# Antibody Fv designs against a bacterial antitoxin

The target is a bacterial ribbon-helix-helix domain protein, the antitoxin component of a toxin-antitoxin system.

Target sequence: MKIRIEADVLSGTAAEIMDQLRGRAFDPTEFPDTESYIWFLQNNVIRTTGLEFPLPEGDVEQQARFIFDRLSKIGALTILEG

Starting Fv, numbered sequentially along each chain: VH: EVQLVESGGGLVQPGGSLRLSCAASGFTVSDYHMHWVRQAPGKGLEWVGALQSEDTSLYNSNLKSRFTISRDTSKNTVYLQMNSLRAEDTAVYYCARFPVLSFLRSKDYWGQGTLVTVSS VL: DIQMTQSPSSLSASVGDRVTITCRASESISYYLSWYQQKPGKAPKLLIYNTNKLQSGVPSRFSGSGSGTDFTLTISSLQPEDFATYYCKQDYGLPLTFGQGTKVEIK

Predicted structure:
Amino acid sequence: MKIRIEADVLSGTAAEIMDQLRGRAFDPTEFPDTESYIWFLQNNVIRTTGLEFPLPEGDVEQQARFIFDRLSKIGALTILEG
Amino acid sequence: EVQLVESGGGLVQPGGSLRLSCAASGFTVSDYHMHWVRQAPGKGLEWVGALQSEDTSLYNSNLKSRFTISRDTSKNTVYLQMNSLRAEDTAVYYCARFPVLSFLRSKDYWGQGTLVTVSS
Amino acid sequence: DIQMTQSPSSLSASVGDRVTITCRASESISYYLSWYQQKPGKAPKLLIYNTNKLQSGVPSRFSGSGSGTDFTLTISSLQPEDFATYYCKQDYGLPLTFGQGTKVEIK
Repeated sequence: MKIRIEADVLSGTAAEIMDQLRGRAFDPTEFPDTESYIWFLQNNVIRTTGLEFPLPEGDVEQQARFIFDRLSKIGALTILEG
Repeated sequence: EVQLVESGGGLVQPGGSLRLSCAASGFTVSDYHMHWVRQAPGKGLEWVGALQSEDTSLYNSNLKSRFTISRDTSKNTVYLQMNSLRAEDTAVYYCARFPVLSFLRSKDYWGQGTLVTVSS
Repeated sequence: DIQMTQSPSSLSASVGDRVTITCRASESISYYLSWYQQKPGKAPKLLIYNTNKLQSGVPSRFSGSGSGTDFTLTISSLQPEDFATYYCKQDYGLPLTFGQGTKVEIK
């Protein structure tokens, strides 16, 4: 999977890309694992857009992939390779 | 390249109505959250409202009953319908595309603005 | 709604001066704050996002700091092209709100 956010291109599995985003957080120590960052991201989307943004059941890879697909459809990032 | 071009501004009498247009190119308006921001002459910036994805909209509470944001996807255009206009609505009106998740993305896009003058 | 209050409303400065502008939120916005520059007749230009991240193409003399409710924009050495009005905007939640602006004028 490859995504673009501004000039930055991130590659890997969806879980790996989500973990790279977690490492770029303003305070990376706030998120002890990828799952905690996924919940932060969901809550942020709801608060800033008012959209319903339910996460699917599944592991971190499945949830991360779902989030990237949804974020691409609302213009938050661009998926270059699935 | 992303571009936003506002039009439809002009002189209107108090109590009148006006519809502003924001023609977009370089992206599909229905895929993004589109905003209107206004600036009265010599004053600061004021958020007017936004059309969220699909049909959800949010407005500055002071304007909610008089202003409506809509879009026409076939024309890739966003509209601001302004009713019951008052002198204090005199401003330059900007169309903007702001990032959905500003902490992941920074880039925003603004039009050049269109002037609305509400005067007798 | 989250109110944003800028200080000062205006200031006079000379080329080369260090300029500091503050922005206060009525409740915590964490780090979700942007700074804009606006020149007469132009749309606002994004300078800084997420409190302290420089937008591409913005000179390094611009910097931002703060968290929670108190935020600062600093211009380390004012240049002739920096005479403008500056606005903060919170990106924490809807409705989006701006500070009232700070006009930076030539002394």

All structures and effects on binding described here are computational predictions, not measurements.

## 1. Light-chain G93P

Light-chain G93, in CDR-L3, grazes target R47. Proline is predicted to be neutral and is not kept. It makes equally little contact with R47, and gains and losses elsewhere in the interface appear to cancel.

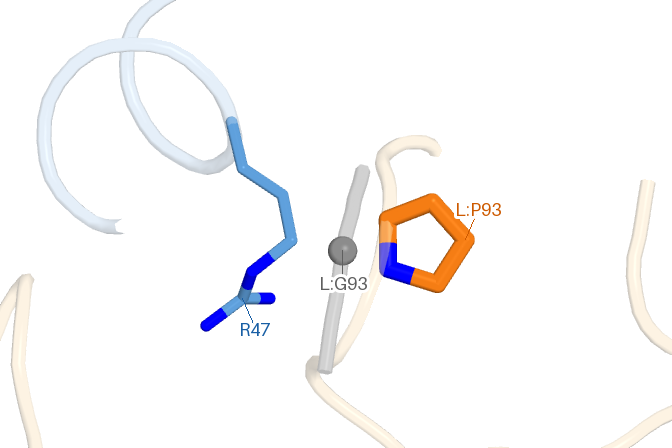
Light-chain G93P beside target R47, with the old side chain gray, the new one orange and the target blue. Here and below, any dashes link polar atoms that lie close in one sampled model; the description keeps to bonds found in a majority of the models.

## 2. Light-chain L96F

Light-chain L96, also in CDR-L3, makes no consistent contact with the target. With phenylalanine, the design ranks far higher and becomes the best design so far. The ring reaches target T48, probably filling space that leucine leaves empty. Heavy-chain V100 and L101 also gain contacts, although light-chain Y32 loses its hydrogen bond to target N44.

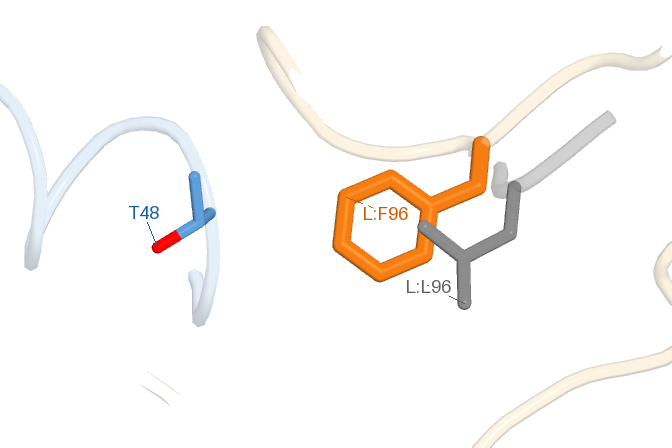
Light-chain L96F beside target T48.

## 3. Heavy-chain L104R

In CDR-H3, heavy-chain L104 rests against target I5 and L21. The calculation disfavors arginine, so leucine stays. Arginine retains I5 and forms a salt bridge with target E6, but loses L21. The charge pair apparently cannot compensate for a poorer hydrophobic fit.

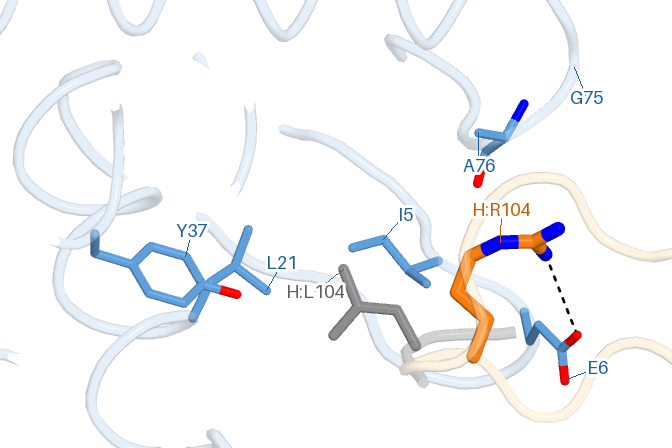
Heavy-chain L104R among target residues including I5, E6 and L21.

## 4. Heavy-chain S106G

Heavy-chain S106, in CDR-H3, hydrogen-bonds to target E6 through both backbone and side chain. Glycine is predicted to be deleterious and is dropped. Both bonds disappear, suggesting that removing the hydroxyl also loosens the backbone around the carboxylate.

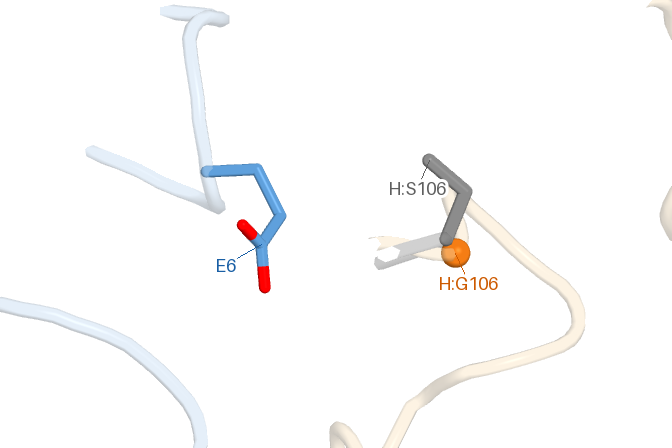
Heavy-chain S106G next to target E6.

## 5. Light-chain G93S

Light-chain G93 now sits at the fringe of target R47 and T48. Serine leaves the ranking about the same and is not adopted. It makes fuller contact with R47, which seems to add little.

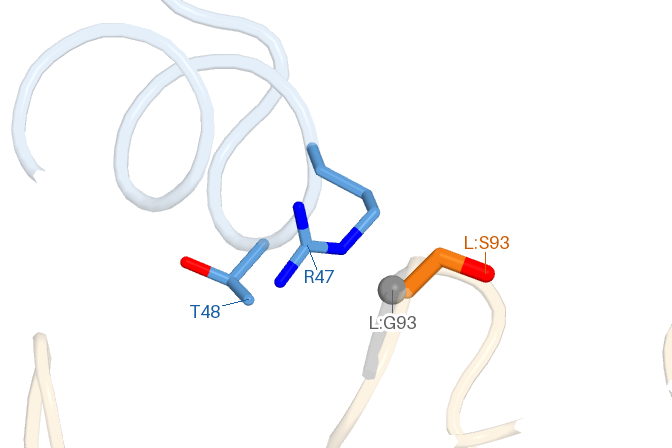
Light-chain G93S with target R47 and T48.

## 6. Heavy-chain Q52N / light-chain Y31L

Heavy-chain Q52, in CDR-H2, hydrogen-bonds to the backbone of target T49 and touches L51, while light-chain Y31, in CDR-L1, lies against target F26. Together the changes are predicted to be neutral, and the design is set aside. Both new residues preserve those contacts, which may explain the tie, though heavy-chain D31 loses a backbone hydrogen bond to target G75.

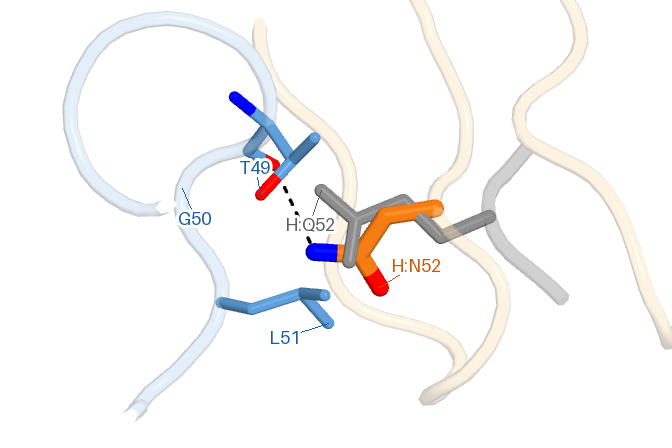
Heavy-chain Q52N near target T49, G50 and L51.

## 7. Light-chain Y92R

Light-chain Y92, in CDR-L3, leans on target R47 and uses its backbone to hydrogen-bond to it. Arginine is predicted to be harmless, but is not retained. Both contacts survive despite the neighboring positive charges, so the backbone probably matters more here than the side chain.

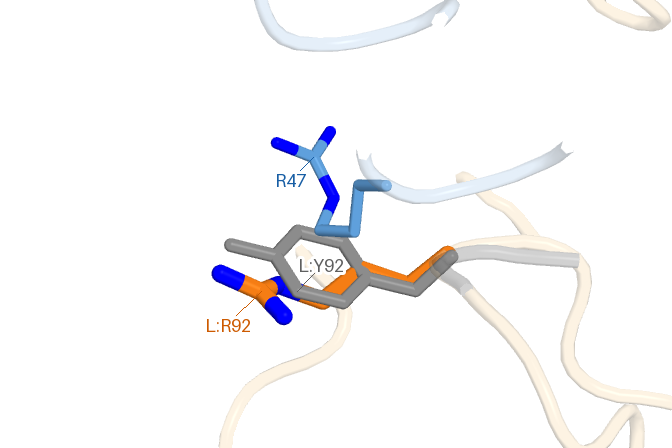
Light-chain Y92R alongside target R47.

## 8. Heavy-chain D31K/H33S

In CDR-H1, heavy-chain D31 shares a backbone hydrogen bond with target G75, and heavy-chain H33 touches target T49. The new design is expected to be a stronger binder and becomes the best design so far. Lysine keeps the backbone bond, while serine has no lasting contact. Heavy-chain Q52 and L58 gain contacts with target T49 and G50, respectively. The smaller serine may let CDR-H2 settle closer, but neither change can be credited alone.

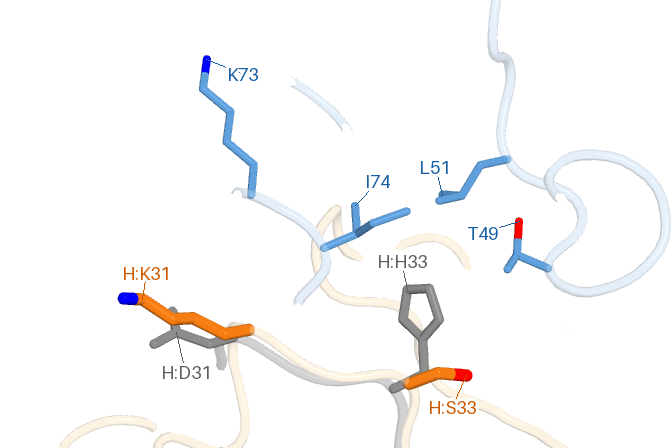
Heavy-chain D31K/H33S with target T49, L51, K73 and I74.

## 9. Heavy-chain R105S

Heavy-chain R105, in CDR-H3, contacts target I5, E6 and A76 and hydrogen-bonds to the backbones of G75 and A76. The serine design ranks about level, so arginine remains. Serine hydrogen-bonds to E6 instead, and heavy-chain K107 makes added contact with that glutamate, plausibly offsetting the losses.

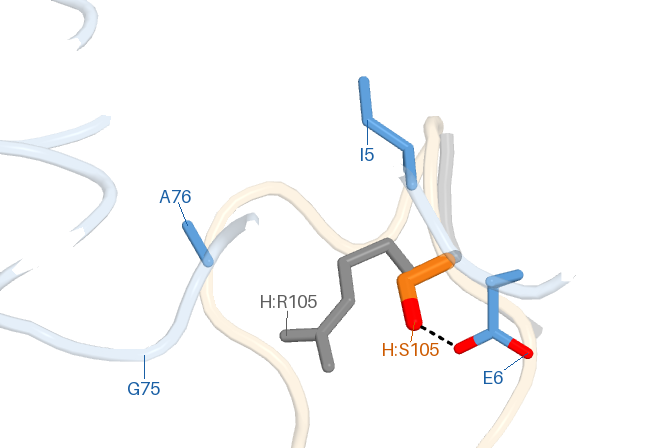
Heavy-chain R105S amid target I5, E6, G75 and A76.

## 10. Heavy-chain K31I/Y32L

Heavy-chain K31 and Y32 both meet target G75, through a backbone hydrogen bond and packing, respectively. The paired change is predicted to be harmful and is discarded. Both new residues reach target I74, and leucine also meets T49 and L51. However, the G75 contacts vanish, heavy-chain Q52 loses packing, and heavy-chain E54 loses its salt bridge to target R70. The hydrophobic gains may come at the expense of CDR-H2's placement.

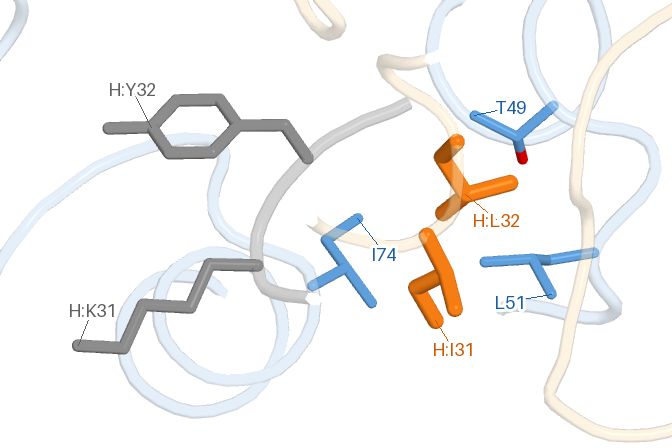
Heavy-chain K31I/Y32L with target T49, L51 and I74, the old binder superimposed on the new pose.

## 11. Heavy-chain Y32M

Heavy-chain Y32, which covers target G75, is now changed alone. The calculation has no clear preference, and tyrosine stays. Methionine covers G75 too, suggesting that this contact does not require a ring.

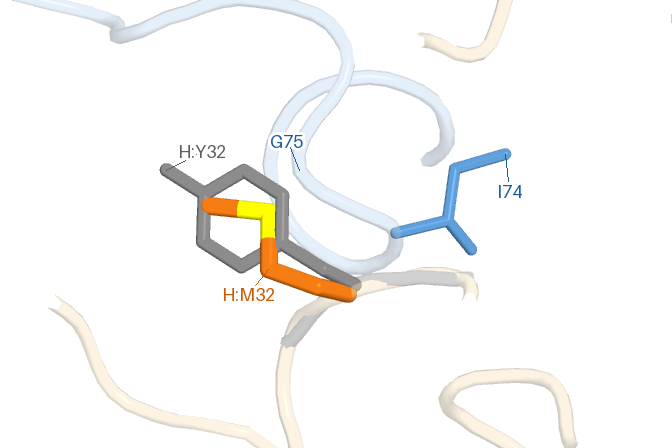
Heavy-chain Y32M near target I74 and G75.

## 12. Heavy-chain Q52N

Heavy-chain Q52 now rests on target T49 and L51 and hydrogen-bonds to the T49 backbone. Asparagine is predicted to be beneficial, making this the best design so far. It keeps the hydrogen bond and the L51 contact. Heavy-chain E54 gains contact with target L51, and heavy-chain K31 with target K73 and I74, although some contacts lapse, including the lysine's bond to G75.

The shorter amide may draw its neighbors toward the target. The contrast with design 6 could reflect either the light-chain Y31L present there or the heavy-chain D31K/H33S present here.

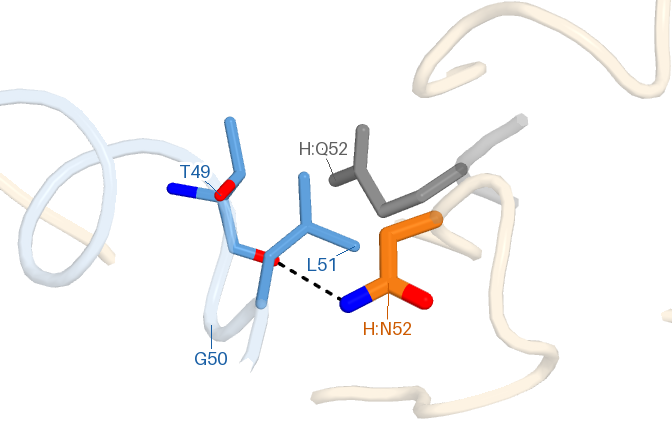
Heavy-chain Q52N beside target T49, G50 and L51.

## 13. Light-chain Y31R/Y92W

Light-chain Y31 and Y92 contact target F26 and R47, respectively. Replacing both is predicted to be neutral, and neither change is carried forward. The new residues keep the same partners, including the backbone bond to R47, consistent with two tolerant positions.

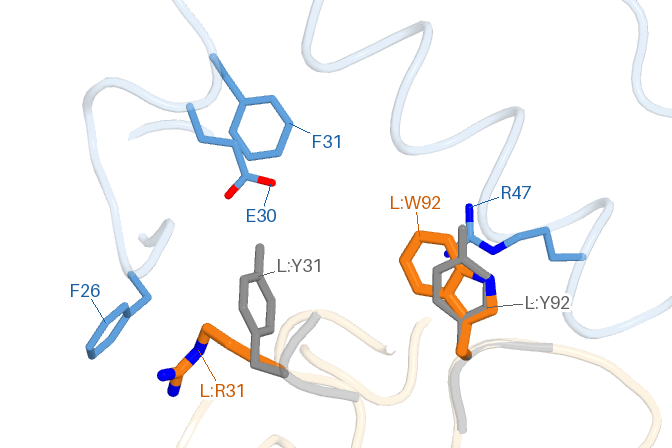
Light-chain Y31R/Y92W with target F26, E30, F31 and R47.

## 14. Heavy-chain F103V / light-chain Y31W

Heavy-chain F103, in CDR-H3, spans F40, L41 and N44 on a target helix, while light-chain Y31 touches target F26. This design is expected to be a weaker binder and is dropped. Valine reaches only F40, tryptophan contacts F26 and F40, and heavy-chain L101 picks up target L41, N44 and V45. Loss of the phenyl ring is the likelier cause, given the tolerance seen at light-chain position 31, but the changes are not tested separately.

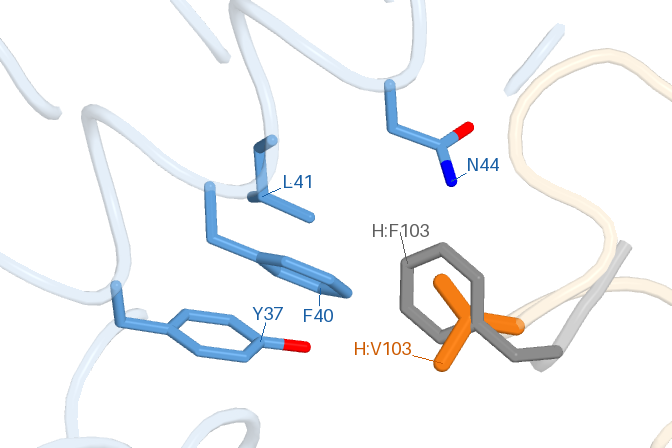
Heavy-chain F103V facing target Y37, F40, L41 and N44.

## 15. Heavy-chain L101Q

Heavy-chain L101, in CDR-H3, sits against target L71. Glutamine ranks lower and is not kept. It loses L71 and only brushes target N44, while other CDR-H3 contacts with target E6, N44 and A76 lapse. A polar amide probably suits this hydrophobic site poorly and unsettles the loop.

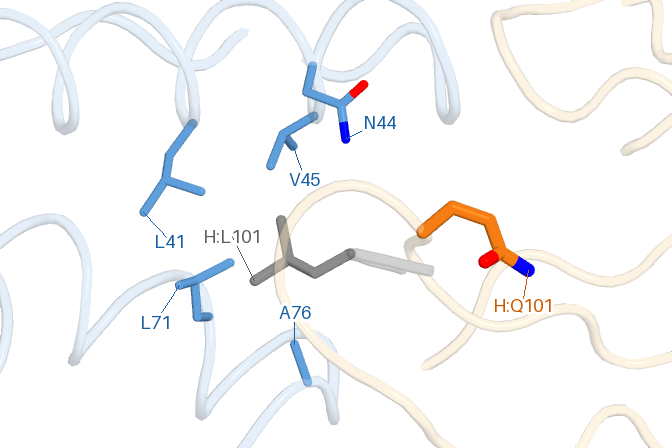
Heavy-chain L101Q among target L41, N44, V45, L71 and A76.

## 16. Heavy-chain E54L

Heavy-chain E54, in CDR-H2, forms a salt bridge with target R70, hydrogen-bonds to the backbone of target E52 and touches L51. Leucine is strongly disfavored by the calculation, so glutamate remains. Only the L51 contact survives, which points to the carboxylate's polar interactions as the important contribution.

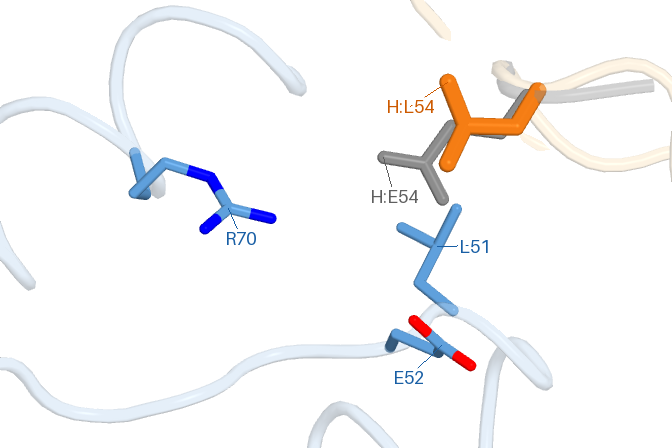
Heavy-chain E54L with target L51, E52 and R70.

## What the predictions favor

The best design overall is design 12, which combines heavy-chain D31K/H33S/Q52N with light-chain L96F. It ranks far above the start, and its interface is predicted with confidence.

Final sequences: VH: EVQLVESGGGLVQPGGSLRLSCAASGFTVSKYSMHWVRQAPGKGLEWVGALNSEDTSLYNSNLKSRFTISRDTSKNTVYLQMNSLRAEDTAVYYCARFPVLSFLRSKDYWGQGTLVTVSS VL: DIQMTQSPSSLSASVGDRVTITCRASESISYYLSWYQQKPGKAPKLLIYNTNKLQSGVPSRFSGSGSGTDFTLTISSLQPEDFATYYCKQDYGLPFTFGQGTKVEIK

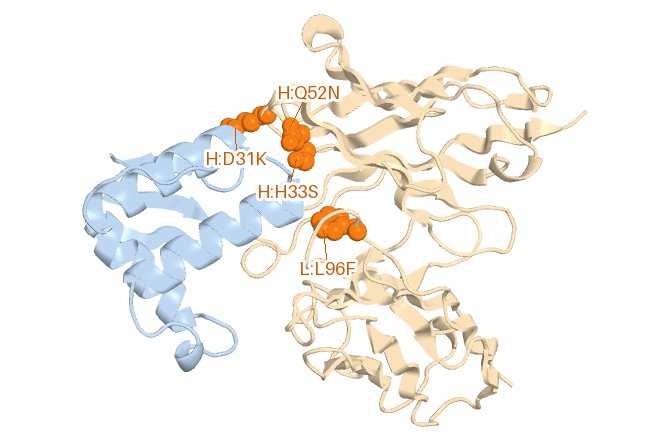
The final complex, with the target pale blue, the binder pale orange and side chains that differ from the start as orange spheres.

The predictions favor a hydrophobic center flanked by specific polar contacts. In the center, light-chain position 96 benefits from an aromatic ring reaching target T48. Leucines suit heavy-chain positions 101 and 104, against target L71 and I5, and heavy-chain position 103 probably needs a large ring across target F40, L41 and N44.

The favored polar residues are heavy-chain E54 for target R70, heavy-chain S106 for target E6, and the short amide of heavy-chain N52 for the target T49 backbone, at least alongside the favored heavy-chain K31/S33 pair. Light-chain positions 31, 92 and 93 appear more permissive, and heavy-chain Y32M and R105S are tolerated without gain.

The calculation argues against putting polar or charged residues in place of the CDR-H3 leucines, removing the side chain of heavy-chain S106, or introducing heavy-chain K31I/Y32L together. Above all, it disfavors trading the carboxylate of heavy-chain E54 for a hydrophobic group.